# Mutating a minibinder against a dioxygenase beta subunit

The binder covers a helical stretch and the neighbouring strands and loops of the aromatic-ring-hydroxylating dioxygenase subunit beta from Variovorax. The helix presents leucines among arginines, and the surface beside it includes the target's C-terminal tail.

Target sequence: MSVPECVELIYREALLLDEGRYEEWLKLFSPSGRYWVPLSKSQAEGDSQLSIADEDMNLLRLRIERLASGRAHSQQPPSSMQHVLQQPMLGEQITDVDTLVFRTAFNYSECRQDDVVVLHGHYVHRLVRLDGQWRIELKRVNLVNAASRLPMIQLFP

Starting binder, the first reference: RKLIVIIADRIFIFDLDDITVETIKKDHPDIKNPKIYEEKNSLGQEFLVIEFEIKSEEDGRIITYYVTINFPEDDPSKPSVGVSFEYRN

Computed backbone of the complex, before any changes:
Amino acid sequence: MSVPECVELIYREALLLDEGRYEEWLKLFSPSGRYWVPLSKSQAEGDSQLSIADEDMNLLRLRIERLASGRAHSQQPPSSMQHVLQQPMLGEQITDVDTLVFRTAFNYSECRQDDVVVLHGHYVHRLVRLDGQWRIELKRVNLVNAASRLPMIQLFP
Amino acid sequence: RKLIVIIADRIFIFDLDDITVETIKKDHPDIKNPKIYEEKNSLGQEFLVIEFEIKSEEDGRIITYYVTINFPEDDPSKPSVGVSFEYRN
Repeated sequence: MSVPECVELIYREALLLDEGRYEEWLKLFSPSGRYWVPLSKSQAEGDSQLSIADEDMNLLRLRIERLASGRAHSQQPPSSMQHVLQQPMLGEQITDVDTLVFRTAFNYSECRQDDVVVLHGHYVHRLVRLDGQWRIELKRVNLVNAASRLPMIQLFP
Repeated sequence: RKLIVIIADRIFIFDLDDITVETIKKDHPDIKNPKIYEEKNSLGQEFLVIEFEIKSEEDGRIITYYVTINFPEDDPSKPSVGVSFEYRN
């Protein structure tokens, strides 16, 4: 039962992001949720090494609100994104019944007027069950090309 | 305490114990128009924002970066840091 719910949550995250439904996306996170795009796939969670992005729920909310209101500086269409996921797979780092870890291969496109950014990699989602519902405690985005050329990412891979 | 941020293959170091427009310009002379201010999200949470511009070497566009810092009340020694940007037309 829990694995199908968690798989659906991960697909739903991608759908919400693709459709720009950011308030619903934020609600998928636990209150202590974290969105992390490390520089290296080998970077440890407690490491002090640099990251492309490492945001808690407070910072994610502010960034989303800027996206909604910052259009006053530009008449251009907002950037768009698309996520294509392989089926999320239960990982080997299960710590208890209320915590599940998933790995998901993905492709991501982000389009801004004259530019297209294409990213490839895999997610690690650590999901926790809170009050009978699964929530994202960590979304880690491991990029294949982060070490080669750092991409300019405006939205949320 | 120093904050280290990587943006588009560049490293930026901000000394949170001595953060001013002057120290930013001294430490990073190629950035333009640095600003430091406070901002709140819709839940009233406060952030320190370091805003600055860089001209992209690849296409010449001006990019505005926002380095946004939250100091949690329960542990101000462990700030949360976010980076975002927009293109200037």

All structures and binding outcomes here come from computation, not measurement. Mutations are always in the binder, and each design is built on and compared with the reference, the best design so far.

## The helix face and its borders

In the variant with lysine 40 to aspartate and glycine 82 to alanine, the binder's predicted hold on the target is weaker. Position 40 hardly meets the target either way. Ala82 adds contact with the target's Glu55, Leu59 and Arg63, while binder Ser84 loses Arg63, possibly through crowding.

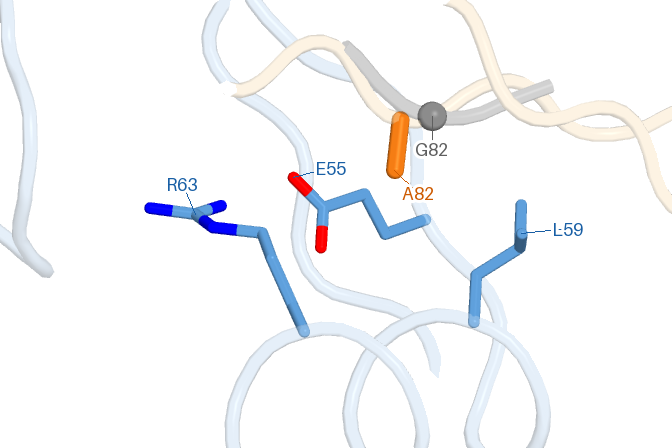
Glycine 82 to alanine by target Glu55, Leu59 and Arg63, with the old side chain gray, the new orange and the target blue. In every panel, a dashed line is a polar contact in that particular model; the description keeps to bonds found in a majority of the models.

With leucine 43 to glutamate, tyrosine 66 to aspartate, threonine 68 to leucine and serine 84 to glutamate, predicted affinity increases. Glu43 still rests against target Arg61. Asp66 and Glu84 replace packing with salt bridges, both to target Arg66 and Glu84 also to Arg63. Leu68 trades a hydrogen bond for wider packing on the target's Leu59, Leu62 and Arg66. Acids around a hydrophobic centre plausibly suit this helix, though no single mutation can be credited. This becomes the reference.

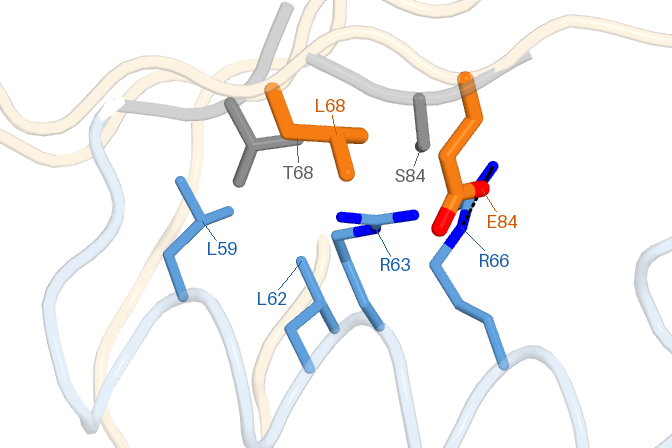
Threonine 68 to leucine and serine 84 to glutamate by target Leu59, Leu62, Arg63 and Arg66.

According to the prediction, glutamine 45 to asparagine, aspartate 66 to arginine, leucine 68 to histidine and valine 81 to glutamine make the binder much worse at holding the target. Asn45 keeps target Asn58, and Gln81 gains a backbone hydrogen bond to target Asp54. However, position 66 now sets a positive charge beside target Arg66, likely repelling it, and His68 loses target Leu59.

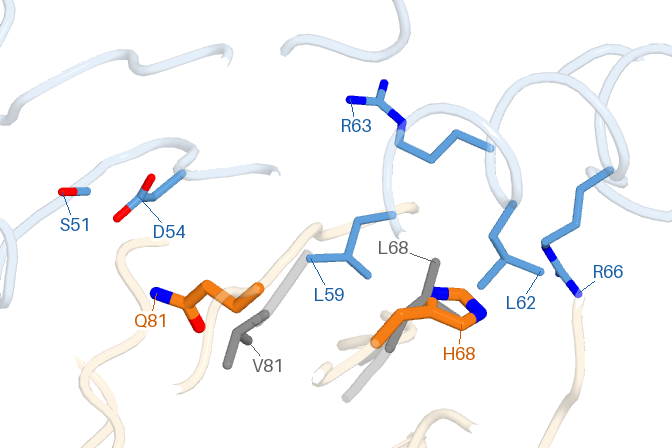
Leucine 68 to histidine and valine 81 to glutamine near target Asp54, Leu59, Leu62 and Arg66.

In the design with arginine 61 to glutamine and glutamate 86 to aspartate, the modelled hold is weaker. Neutral Gln61 gives up the salt bridge to target Asp115, a plausible cost. Asp86 exchanges packing on target Ser74 for a hydrogen bond to its backbone and contact with His73.

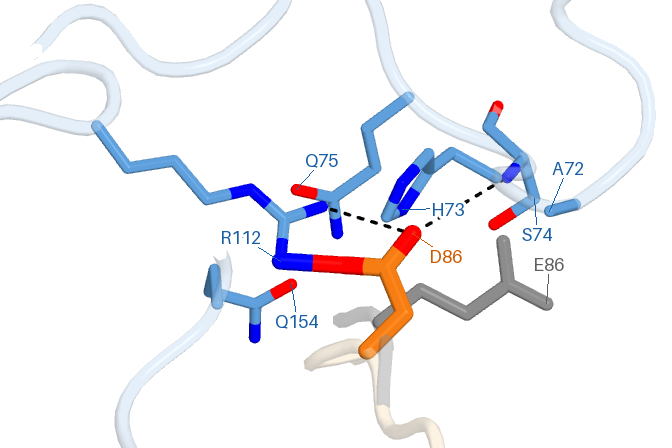
Glutamate 86 to aspartate near target His73, Ser74, Arg112 and Gln154.

Given leucine 68 to asparagine and glutamate 86 to glutamine, affinity is expected to decrease. Asn68 hydrogen-bonds to target Arg66 but loses Leu59, suggesting that a polar group poorly replaces leucine here. Gln86 leaves target Ser74 and only grazes Gln154.

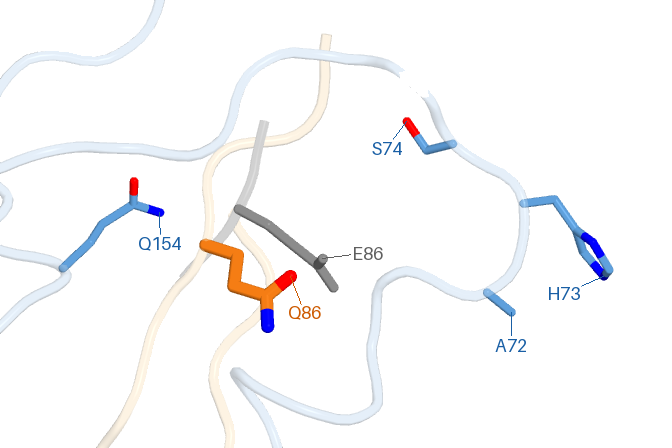
Glutamate 86 to glutamine near target His73, Ser74 and Gln154.

## The tail and the helix rim

The prediction is that aspartate 9 to asparagine, glutamate 39 to aspartate, phenylalanine 47 to tyrosine and phenylalanine 85 to aspartate leave the binder far worse at holding the target. No reliable placement emerges, so the new contacts are unknown. In the reference, Phe47 covers the target's helix leucines and Phe85 its Met152, Ile153 and Gln154. Making both more polar may undermine two hydrophobic patches at once.

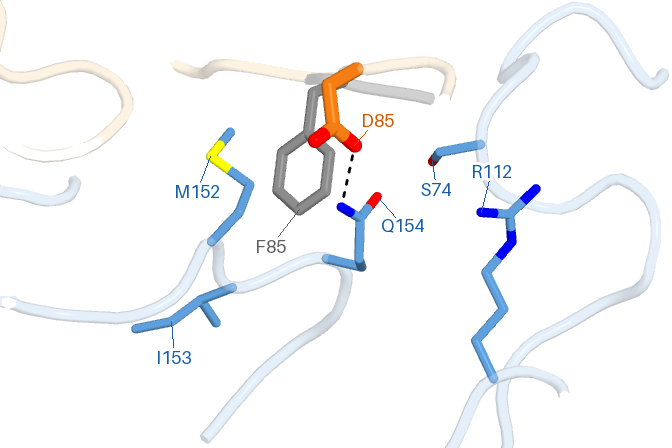
Phenylalanine 85 to aspartate with target Met152, Ile153 and Gln154.

In the variant with isoleucine 4 to proline and glutamate 58 to arginine, the computed hold is stronger. Pro4 preserves contact with target Leu50. Arg58 lies against target Arg149, which the glutamate only brushed, despite their like charges. The contacts do not clearly explain the gain. Both mutations enter the reference.

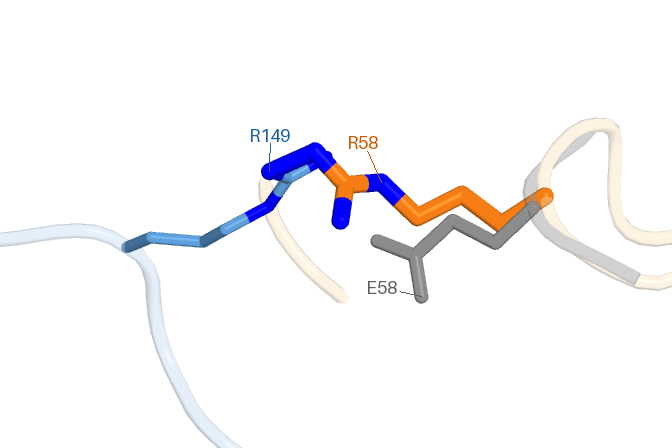
Glutamate 58 to arginine beside target Arg149.

With aspartate 9 to threonine and serine 42 to histidine, predicted affinity drops sharply. His42 keeps the hydrogen bonds to target Glu65 and adds packing. Thr9 touches target Arg149 but loses the hydrogen bond to the Leu150 backbone, which may help secure the tail.

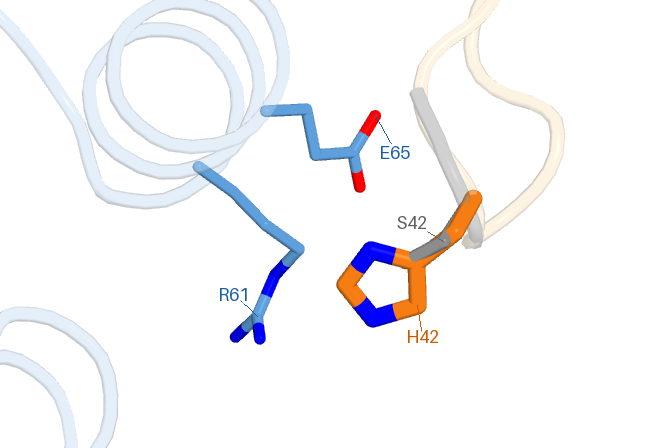
Serine 42 to histidine near target Arg61 and Glu65.

By the prediction, glutamate 43 to aspartate and phenylalanine 85 to serine make the binder far poorer at holding the target. Asp43 scarcely reaches target Arg61. Ser85 still touches the target's Met152 and hydrogen-bonds to Gln154, but loses packing on Ile153 and Gln154. A small hydroxyl probably cannot replace the ring's broad surface.

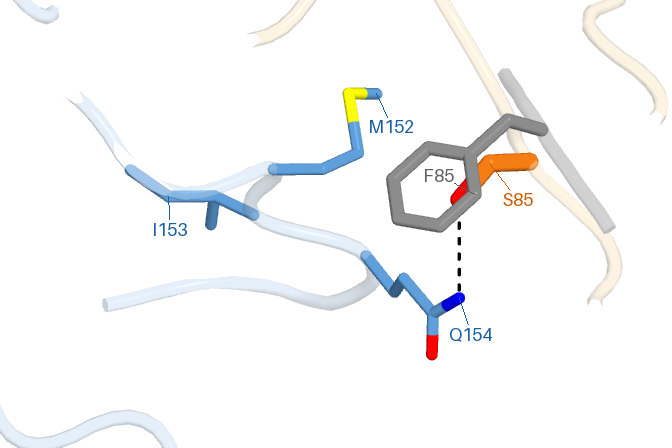
Phenylalanine 85 to serine by target Met152, Ile153 and Gln154.

## Polar edges around the helix

In the design with glutamate 43 to leucine and serine 80 to tryptophan, the predicted hold weakens. Leu43 meets target Arg61 as the glutamate did. Trp80 retains a hydrogen bond to target Asp56 and spreads over Arg34, Asp54 and Glu55. Covering these charged groups may cost more in lost hydration than packing repays.

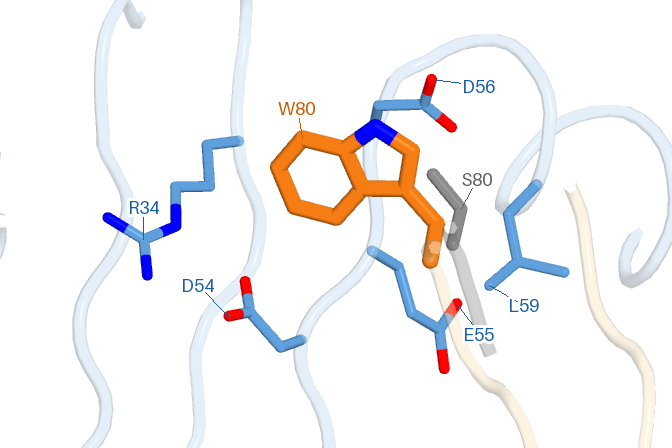
Serine 80 to tryptophan among target Arg34, Asp54, Glu55 and Asp56.

After aspartate 66 to glutamine and glutamate 86 to glutamine, affinity is expected to fall. Gln66 loses the salt bridge to target Arg66. Glu86, which in the current reference pairs with target Arg112 and hydrogen-bonds to Gln154, gives way to a glutamine facing Ala72, His73 and Gln76. Neutral amides apparently do not make up for the two ion pairs.

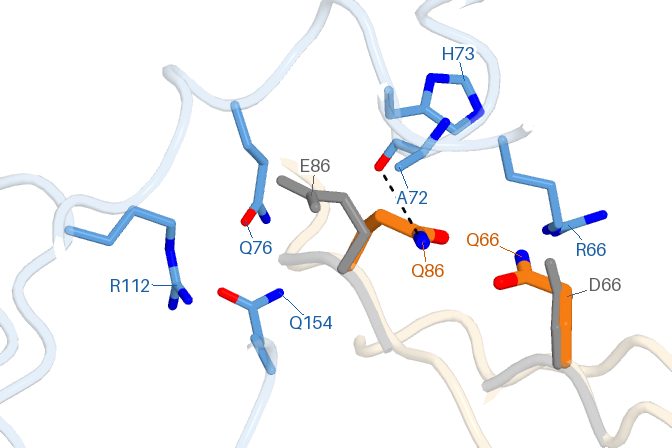
Aspartate 66 and glutamate 86 to glutamine near target Arg66, Ala72, His73 and Arg112.

According to the prediction, glutamate 43 to tyrosine and glycine 82 to alanine make the binder much worse at holding the target. Tyr43 adds a hydrogen bond to target Arg61, and Ala82 again presses on the target's Glu55, Leu59 and Arg63. Added contacts do not explain the decline. Both Ala82 designs fare poorly, hinting at limited room, but neither tests it alone.

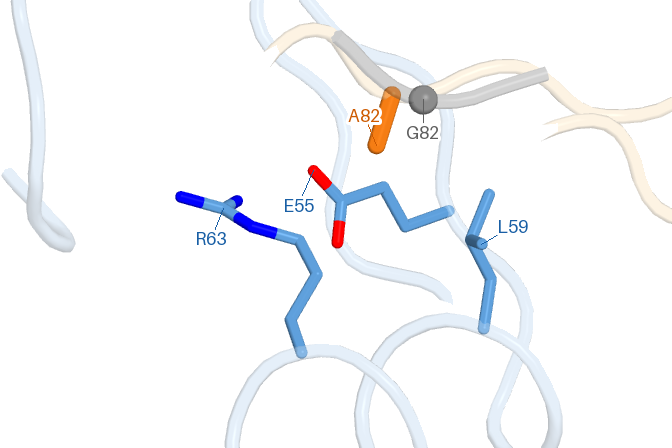
Glycine 82 to alanine against target Glu55, Leu59 and Arg63.

## Hydrophobic patches and nearby acids

In the variant with aspartate 9 to asparagine, phenylalanine 47 to glutamine, leucine 68 to threonine and glutamate 86 to aspartate, the modelled hold is far weaker. The binder finds no dependable position. Phe47 and Leu68 both covered target Leu59 and Leu62, so replacing them together plausibly strips that patch, though the other mutations may contribute.

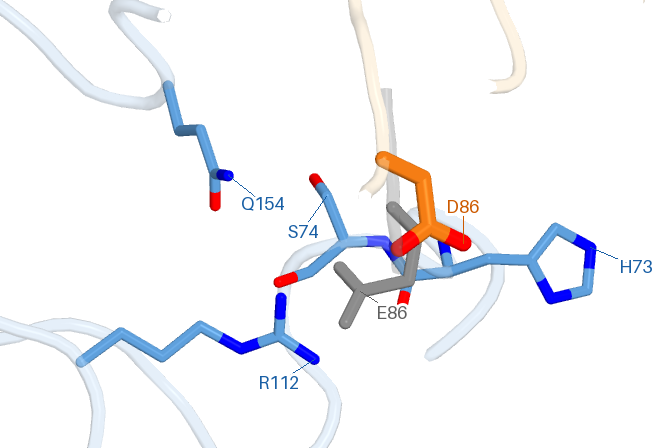
Glutamate 86 to aspartate with target His73, Ser74, Arg112 and Gln154.

With phenylalanine 47 to tyrosine, valine 81 to isoleucine, glutamate 84 to glycine and glutamate 86 to valine, predicted affinity decreases greatly. Tyr47 keeps target Leu62 but loses Asn58 and Leu59, while Ile81 stays peripheral. Gly84 and Val86 forfeit the salt bridges to the target's Arg63, Arg66 and Arg112, with Val86 meeting Gln75 and Gln76 instead. Lost packing and lost charge probably both count.

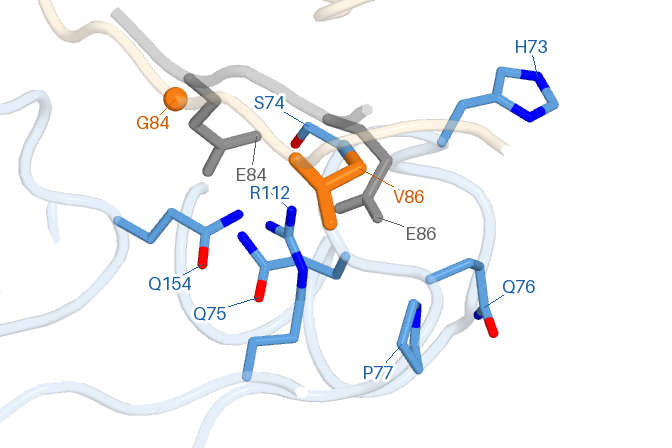
Glutamate 84 to glycine and glutamate 86 to valine near target Gln75, Gln76 and Arg112.

The prediction has glutamate 39 to aspartate and phenylalanine 85 to leucine making the binder worse at holding the target. Asp39 keeps the salt bridge to target Arg66 and adds one to Arg71, but no longer packs on Arg66. Leu85 retains the target's Met152 and Gln154 yet misses Ile153, and binder Glu86 loses its bridge to Arg112. Hydrophobicity without the ring's reach may be insufficient.

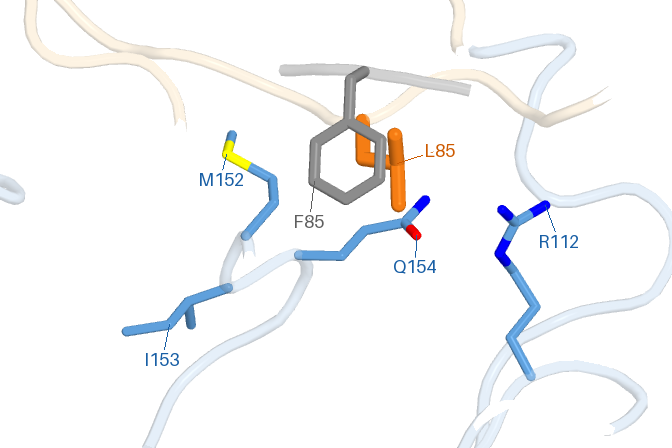
Phenylalanine 85 to leucine near target Arg112, Met152, Ile153 and Gln154.

In the design with isoleucine 6 to leucine and glutamate 43 to alanine, the computed hold is stronger. Leu6 keeps the target's Leu39 and Leu50 and also reaches Leu150, perhaps because leucine branches farther from the backbone. Ala43 largely lets go of target Arg61, suggesting that contact is dispensable, and binder Asn70 gains a hydrogen bond to target Asn58. Both mutations are kept.

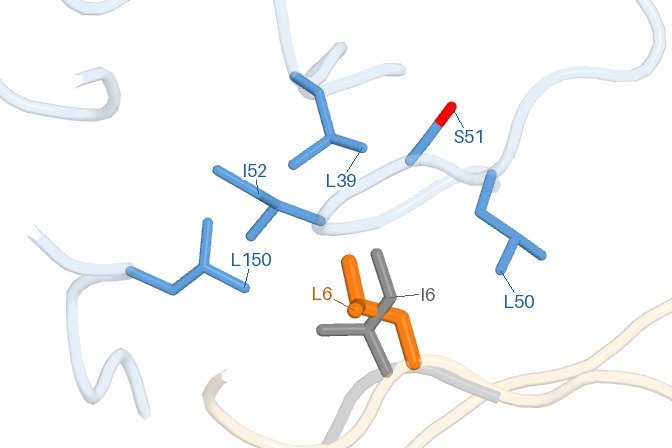
Isoleucine 6 to leucine among target Leu39, Leu50 and Leu150.

## The whole interface

This last design is the best overall, predicted to bind far better than the start through a confidently modelled interface.

Final sequence: RKLPVLIADRIFIFDLDDITVETIKKDHPDIKNPKIYEEKNSAGQEFLVIEFEIKSERDGRIITYDVLINFPEDDPSKPSVGVEFEYRN

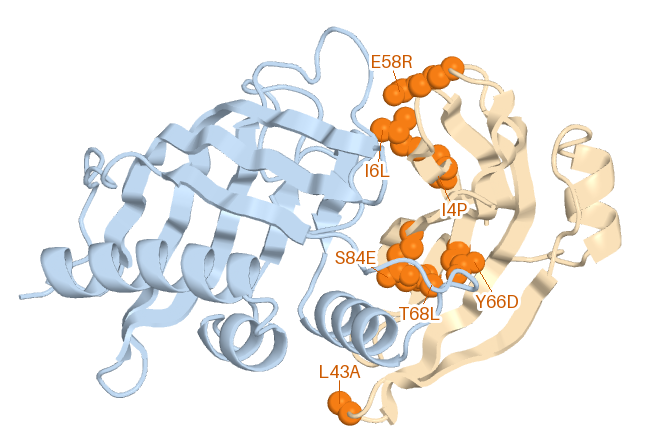
The final complex, target pale blue and binder pale orange, with side chains that differ from the start as orange spheres.

Since mutations come in groups, preferences at single positions are inferences. The predictions favor hydrophobic side chains on three patches: binder Phe47 and Leu68 over target Leu59 and Leu62, Phe85 along target Met152 to Gln154, and Leu6 among target Leu39, Leu50 and Leu150.

Around these, they favor binder acids at 39, 66 and 84 facing target Arg66 and Arg63, Glu86 facing target Arg112, and binder Arg61 opposite target Asp115. Binder Asp9 and Ser42 supply hydrogen bonds to the target's Leu150 backbone and Glu65. The predictions argue against polar replacements at 47, 68 and 85, neutralizing or reversing the paired charges, and, more tentatively, adding bulk at 80 or 82.